# Side-chain substitutions in a minibinder for a phosphopantetheine binding protein

The target is a Burkholderiaceae phosphopantetheine binding protein, or possibly one domain of it: MTTQTAAPDSNAVQQADRASVTTDDILGMINTWMRERKLAQPSDLNTTFSEAGFDSLDSVELSFFLQDQFGVEIDETVLYNYPTFAALVDYVKARL

The starting design is a 92-residue minibinder: SESERRFQRYKEFAEALYNSVSDPEAKALIEAQADEWAFDLQPDYDVVDALGISDEEKEERRAAIRAGHLGPMSADLAALFRQVRAILRAAQ

The predicted pose of the binder on its target:
């Protein structure tokens, strides 16, 4: 039975997780989702979703997408409560 | 339970999607999906309702039935978002 921990080097005592999801992983998934919908990538992660051009449908769909991809419990109103990319990424990371 | 919260959350995503669009065809599609979920669960609920067990035990069984539907509901929601966007795009 493997106990899990270490990311890139299991011989380096990284035994809790083989690869934990990072904030960069979460942001990368959001960026891919946005690119598929031709939404402009923000240059500053403190950009709000409204400033990035999200409508209500975009916000609901991204919330669902993140729950589906990461298996975390996400409220359909999450982008309203965590209205920047940085805040959303932190929200998801904290619930992994 | 975590499964029950997720089940409720999927229903809330469908409601939020419904409220995010004004197009009548898109709204009707979303309503039809919610109706289909209810229809899909009902036969199993009917079996549970007929059991000679306590109301608490019945609800535990119903929760397990809902948990078994989470995968299909997630797939249905993903498809629903795509279908709604296609309707809206066609209406432009």
């Amino acid at each position: 039975m493997t106990t899990q921990t270490a990311a890139p080097d299991s011989n380096a005592v990284q035994q809790a997780d083989r690869a934990s999801v990072t904030t960069d992983d979460i942001l990368g998934m959001i960026n891919t989702w946005m690119r598929e919908r031709k939404l402009a990538q923000p240059s500053d992660l403190n950009t709000t979703f409204s400033e990035a051009g999200f409508d209500s449908l975009d916000s609901v769909e991204l919330s669902f997408f993140l729950q589906d991809q990461f298996g975390v419990e996400i409220d359909e109103t999450v982008l309203y409560n965590y209205p920047t990319f940085a805040a959303l990424v932190d929200y998801v990371k904290a619930r992994l | 339970s975590e499964s029950e919260r997720r089940f409720q959350r999927y229903k809330e995503f469908a409601e939020a999607l419904y409220n995010s669009v004004s197009d009548p065809e898109a709204k009707a599609l979303i309503e039809a999906q919610a109706d289909e979920w209810a229809f899909d669960l009902q036969p199993d609920y009917d079996v549970v309702d007929a059991l000679g067990i306590s109301d608490e035990e019945k609800e535990e069984r119903r929760a397990a039935i809902r948990a078994g539907h989470l995968g299909p509901m997630s797939a249905d929601l993903a498809a629903l978002f795509r279908q709604v966007r296609a309707i809206l795009r066609a209406a432009q």

The site on the target is mostly helical. Its hydrophobic residues L57, V60 and F64 lie among polar S56, S63 and Q67, acidic D58, E61 and D68, and basic R37, while a loop contributes E73, I74, D75 and E76. The binder faces this surface with helices 1 and 3.

Every structure and outcome here is computed, so however plausible the effects seem, none is a measurement. Each round makes one substitution in the reference, meaning the best design so far, and is judged against it.

## Round 1: R85->L

What happens when leucine replaces arginine 85 in the binder's helix 3?

Result: Predicted binding is weaker, and the starting design remains the reference. R85 forms salt bridges with target D58 and E61 and rests against L57, although it lies near the like-charged R37. Leucine instead touches target F64, in a different pose. The salt bridges probably help to position the binder.

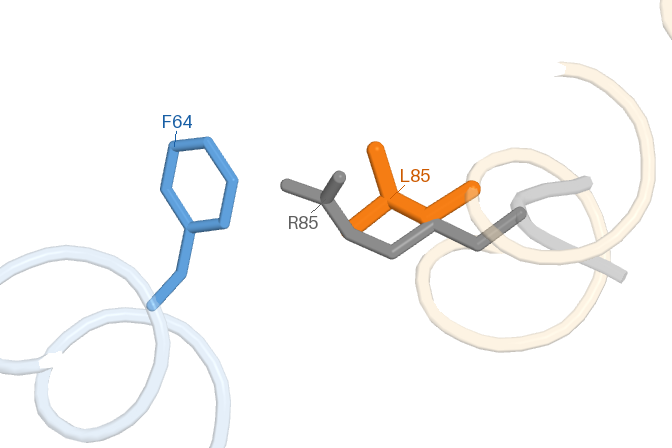
R85->L beside target F64, with the old binder laid onto the new pose; the old side chain is gray, the new one orange and target residues blue. In every panel, a dashed line is a polar contact in that particular model; the text counts only contacts that most of the models share.

## Round 2: R89->A

How does the binder fare with alanine in place of R89, also in helix 3?

Result: Computed binding goes up, and R89->A joins the reference. Neither residue has a lasting contact with the target, so the contacts do not explain the gain.

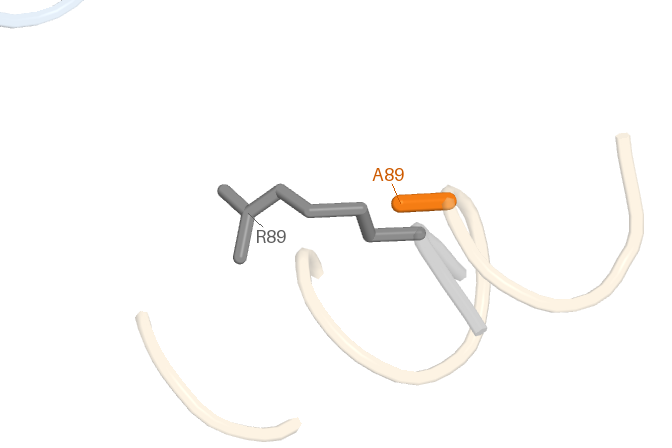
R89->A, with no target residue close enough to be drawn.

## Round 3: A16->M

What does lengthening A16 to methionine do in helix 1?

Result: It is predicted to destabilize the complex greatly, so alanine stays. A16 sits against target V60 and E76. Methionine keeps these neighbors and reaches D75, while binder Y10 gains contact and a hydrogen bond with target D68. The added contacts do not account for the loss, but the longer side chain may be hard to accommodate.

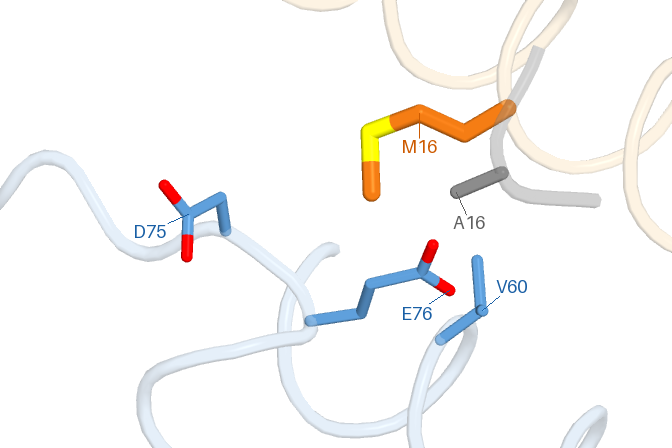
A16->M with target V60, D75 and E76.

## Round 4: L17->A

What follows from shortening L17, the next residue in helix 1, to alanine?

Result: The variant is a far poorer predicted binder and is set aside. L17 only grazes target L57 and V60, yet with alanine the binder cannot be placed reliably. Leucine may support the binder's own structure just behind the interface.

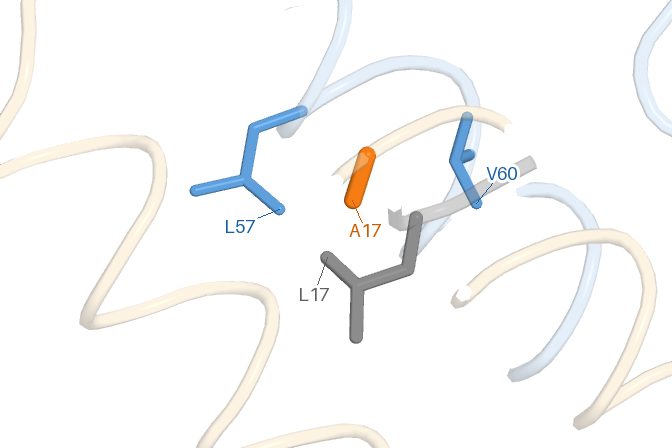
L17->A laid onto the earlier pose, with target L57 and V60.

## Round 5: E12->H

How does histidine compare with glutamate at position 12 of helix 1?

Result: Predicted binding is stronger, and E12->H is carried forward with R89->A. E12 has no consistent partner, whereas histidine lies against target D75 and hydrogen-bonds to E76. Binder F13 also gains contact with target D75, while binder A16 loses target E76. Both the new contacts and the removal of a negative charge near an acidic loop may contribute.

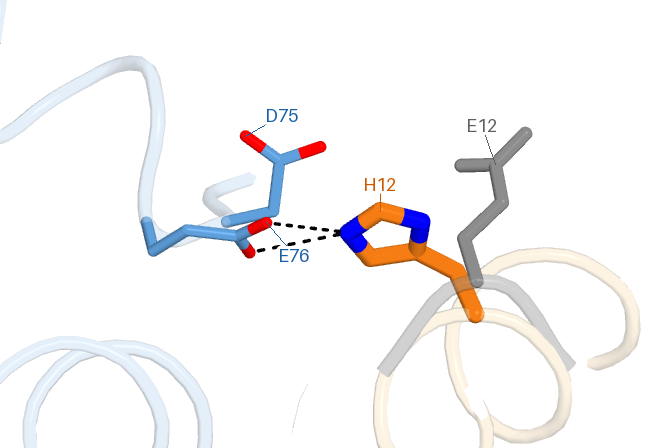
E12->H with target D75 and E76.

## Round 6: F81->I

What is the effect of exchanging F81 in helix 3 for isoleucine?

Result: Computed binding goes down sharply, and F81 is retained. Its ring spans target L57, V60, E61 and F64, of which isoleucine reaches only E61. Binder S20 also loses touch with target L57. A smaller, branched side chain apparently cannot cover this patch, even though it is hydrophobic.

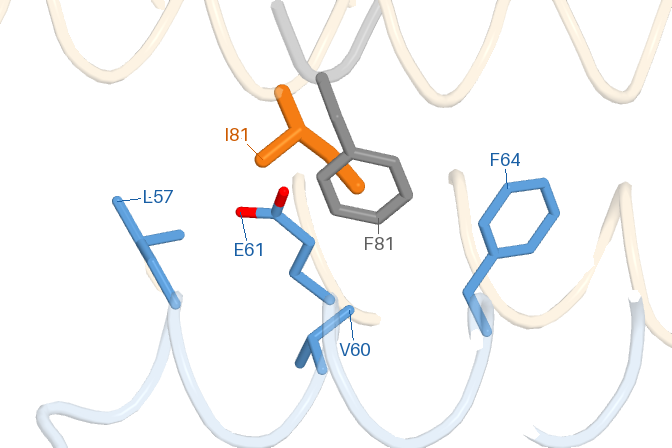
F81->I with target L57, V60, E61 and F64.

## Round 7: A16->M

With H12 now a turn away in helix 1, how does methionine fare at position 16?

Result: It is again predicted to be very damaging and is dropped. Alanine here touches only target V60. Methionine adds E76, but binder F13 loses target D75. A similar outcome in both backgrounds suggests that room at this position is limited.

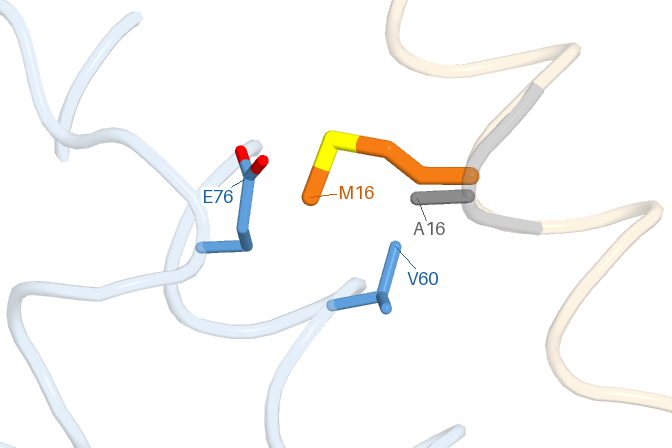
A16->M with target V60 and E76.

## Round 8: L77->V

What happens when valine takes the place of L77 in helix 3?

Result: Predicted binding is much weaker, so leucine stays. Both residues touch target F64, but elsewhere binder H12 loses its hydrogen bond to target E76, and binder F13 and S20 lose target D75 and L57, respectively. Valine is shorter and less suited to helices, which may alter how the whole binding face sits.

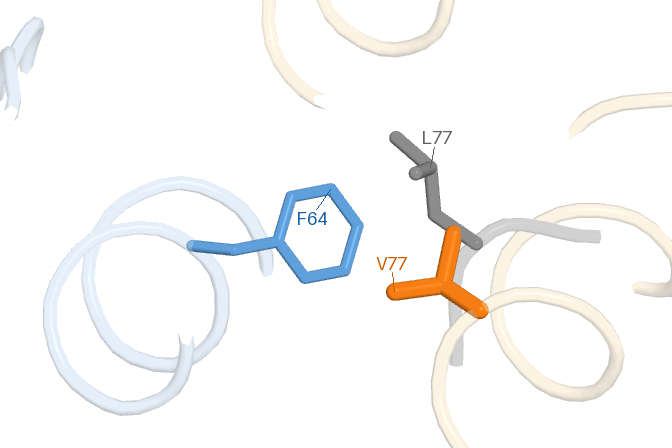
L77->V with target F64.

## Round 9: R85->E

What does reversing the charge at position 85 of helix 3 do?

Result: It is predicted to destabilize the complex severely, and arginine is kept. With glutamate, no dependable binding arrangement emerges. An acid replaces the partner of target D58 and E61, and their repulsion probably outweighs any attraction to target R37.

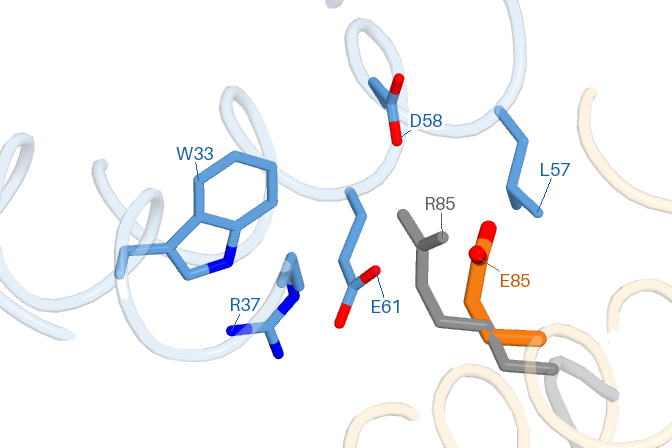
R85->E laid onto the earlier pose, with target W33, R37, L57, D58 and E61.

## Round 10: S20->L

How does the design respond to leucine in place of S20 in helix 1?

Result: Computed binding falls steeply, leaving the reference unchanged. Serine nestles against target S56 and L57, but leucine keeps only S56, and the pose shifts. Its bulk may push the binder out of position.

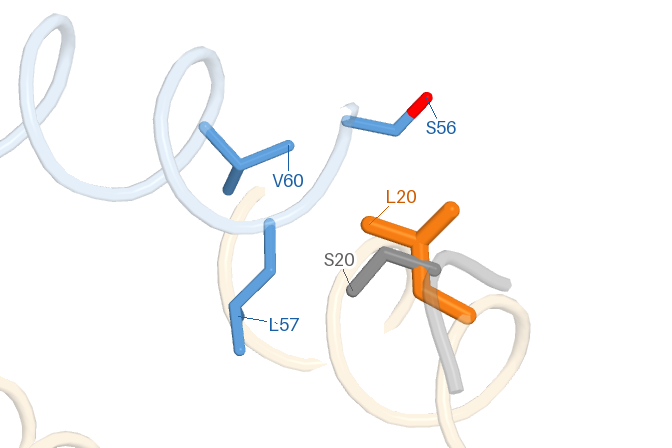
S20->L with target S56, L57 and V60.

## Round 11: L88->G

What comes of replacing L88 in helix 3 with glycine?

Result: This is a much poorer predicted binder, so L88 remains. Leucine brushes target L57, and glycine makes no persistent contact. So light a contact hardly explains so large a loss. Glycine may also loosen the helix that carries binder F81 and R85.

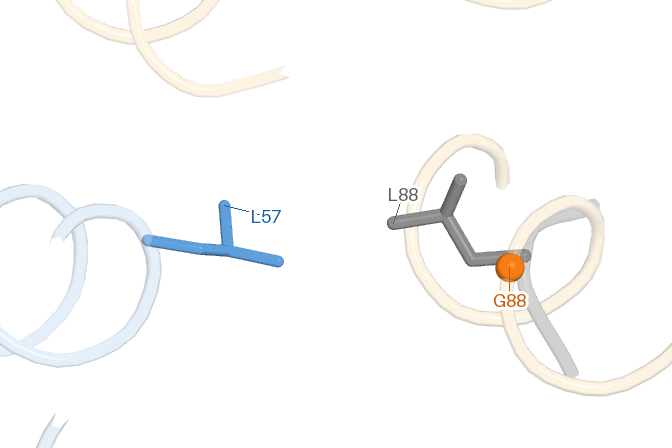
L88->G with target L57.

## Round 12: R85->K

How does lysine compare with arginine at position 85 of helix 3?

Result: Predicted binding is far weaker, and the reference keeps arginine. Lysine preserves the salt bridges to target D58 and E61 and the contact with L57. It stays near the charge of target R37 but no longer rests against that residue, and binder A16 gains target E76. These small differences leave the loss largely unexplained, though arginine's longer reach and flat, hydrogen-bonding tip may matter.

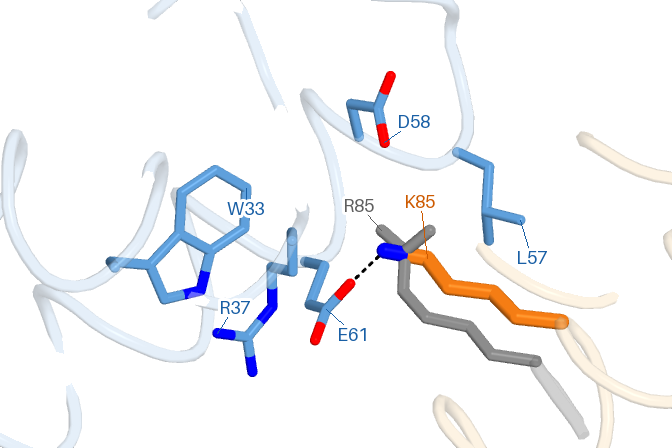
R85->K with target W33, R37, L57, D58 and E61.

## Round 13: L70->P

What does proline do in place of L70 in helix 3?

Result: It is predicted to be highly damaging and is not adopted. L70 has no regular contact with the target, yet the variant's placement becomes uncertain. Proline lacks a backbone amide hydrogen and can distort a helix, so the cause may lie in the binder's fold.

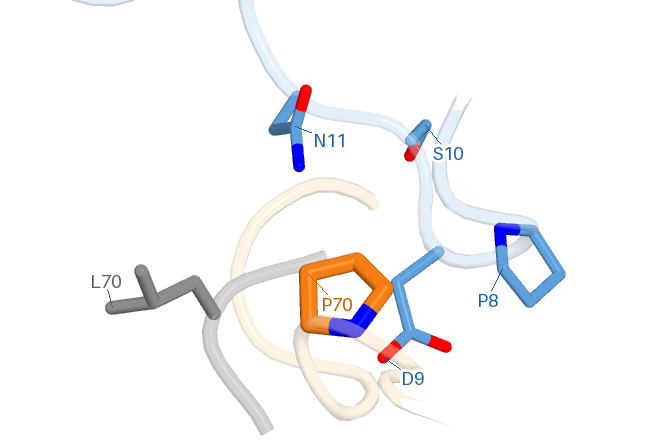
L70->P laid onto the earlier pose, with target P8, D9, S10 and N11.

## Round 14: L17->Q

What if L17 in helix 1 becomes glutamine?

Result: Computed binding goes down a long way, and leucine is retained. As with alanine, light contact with target L57 and V60 gives way to a complex that cannot be modelled with confidence. Glutamine is close to leucine in size, so the position seems to need hydrophobic character as well as bulk.

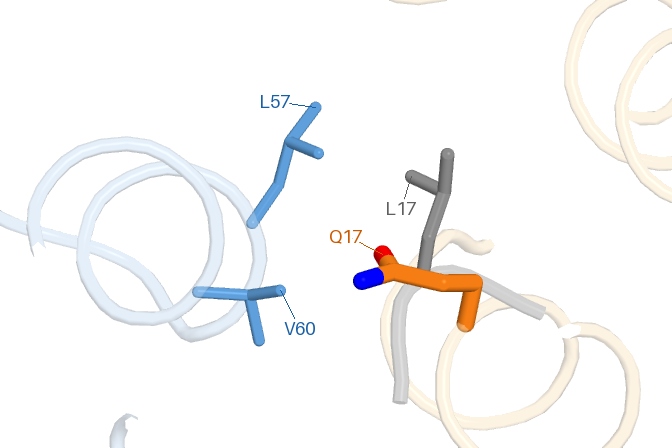
L17->Q laid onto the earlier pose, with target L57 and V60.

## Round 15: P72->N

What is the effect of asparagine in place of P72 in helix 3?

Result: It is predicted to be tolerated, with binding about the same, and the reference keeps proline. Neither residue engages the target consistently, which fits the neutral outcome.

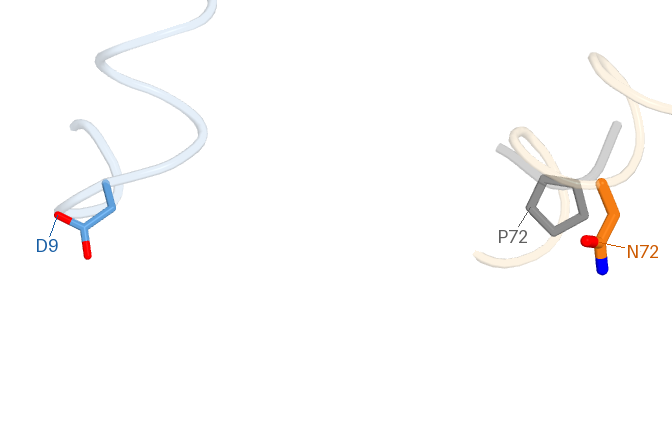
P72->N with target D9.

## Round 16: F81->S

How does the binder fare with serine at position 81 of helix 3?

Result: Predicted binding is much weaker, and the substitution is discarded. The variant finds no convincing position on the target. Small, polar serine presumably cannot replace the ring's coverage of target L57, V60, E61 and F64.

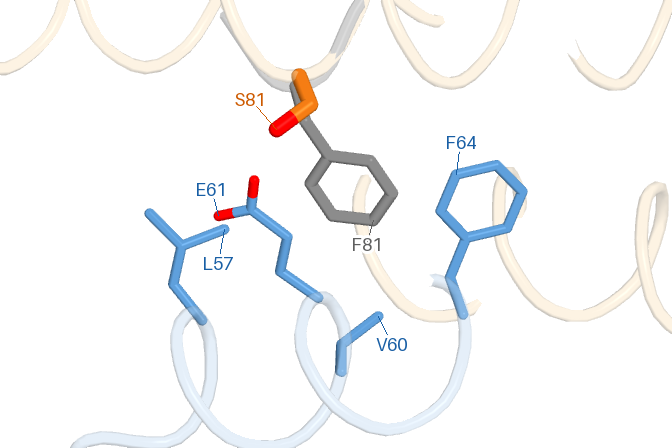
F81->S laid onto the earlier pose, with target L57, V60, E61 and F64.

## Round 17: F81->K

What happens with lysine at the same position?

Result: Lysine is predicted to destabilize the complex greatly, so F81 stays. It could in principle pair with target E61, but no reliable pose is found. Placing a charge against target L57, V60 and F64 is probably costly, and like isoleucine and serine, lysine lacks a broad aromatic face.

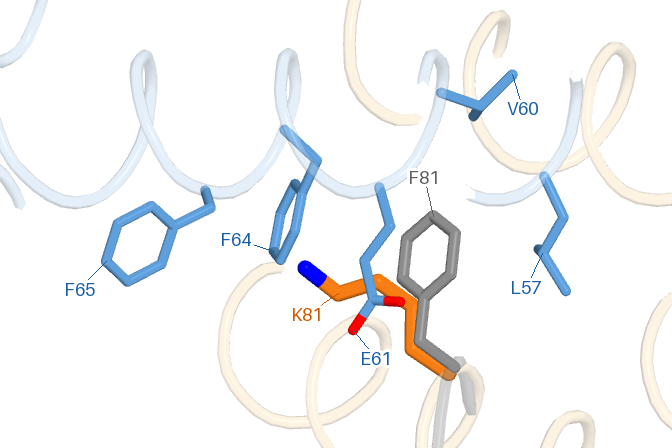
F81->K laid onto the earlier pose, with target L57, V60, E61, F64 and F65.

## Round 18: R9->N

What follows from exchanging R9 in helix 1 for asparagine?

Result: The variant is a better predicted binder and becomes the reference. Arginine lies along target Q67 and E73, with a hydrogen bond to the former and a salt bridge to the latter. Asparagine keeps the Q67 hydrogen bond, gives up E73 and bonds to the backbone of target I74.

Nearby contacts rearrange too. Binder F13 gains target V60 and E76 but loses Q67, and binder A16 regains target E76. Binder Y10 leaves target F64, and binder H12 loses its hydrogen bond to target E76. The shorter side chain may let helix 1 settle more snugly against the loop.

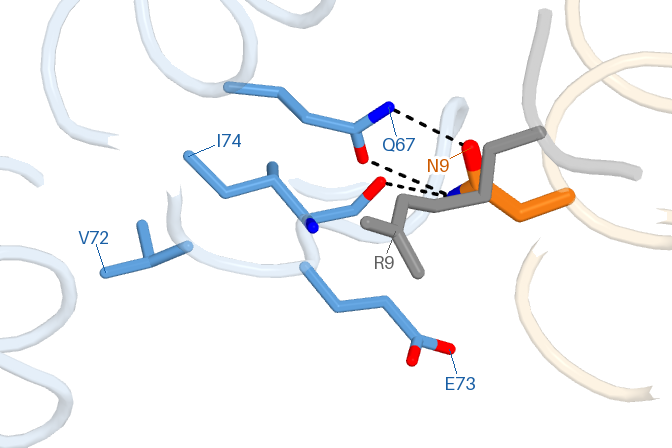
R9->N with target Q67, V72, E73 and I74.

## Round 19: S74->K

How does lysine compare with serine at position 74 of helix 3?

Result: Computed binding is essentially unchanged, and serine is kept. Serine only skims target F64 and D68, while lysine leans on D68 and forms a salt bridge with it. The cost of desolvating and ordering a flexible side chain may cancel that attraction.

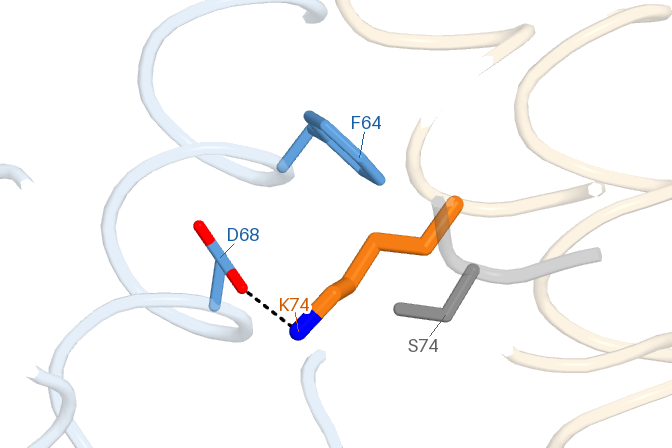
S74->K with target F64 and D68.

## Which design comes out best?

The best design carries R9->N, E12->H and R89->A. It is a far better predicted binder than the start, and its interface is modelled with confidence.

Its sequence is: SESERRFQNYKHFAEALYNSVSDPEAKALIEAQADEWAFDLQPDYDVVDALGISDEEKEERRAAIRAGHLGPMSADLAALFRQVRAILAAAQ

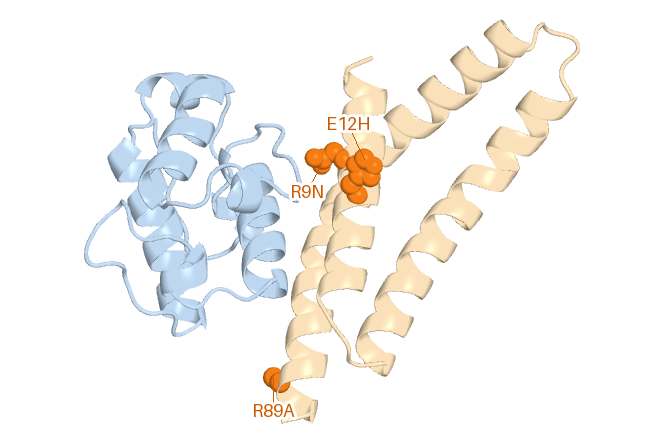
The whole final complex, with the target pale blue, the binder pale orange and the side chains that differ from the start as orange spheres.

## What does this target want from a binder?

The predictions favor hydrophobic cover for target L57, V60 and F64. Binder F13 and F81 both lie over V60 and F64, with binder L77 and A78 also meeting F64 and binder V21 meeting L57. Phenylalanine is strongly preferred to isoleucine, serine or lysine at position 81, as is leucine to valine at 77.

Beside that patch, they favor arginine at binder position 85, paired with target D58 and E61, where even lysine is a poor replacement. Along the target's acidic loop, they favor histidine over glutamate at binder position 12 and a short hydrogen-bonding asparagine at 9. Binder R5 forms a salt bridge with target E73, though its contribution is untested.

The predictions also favor small side chains at binder positions 16 and 20, alanine over arginine at 89, and leucine at 17, 70 and 88, which may support the fold. They argue against extra bulk where helix 1 meets target S56 and V60, an acid facing target D58 and E61, and proline or glycine in place of the helical leucines at 70 and 88. An added contact or salt bridge does not by itself mean stronger predicted binding.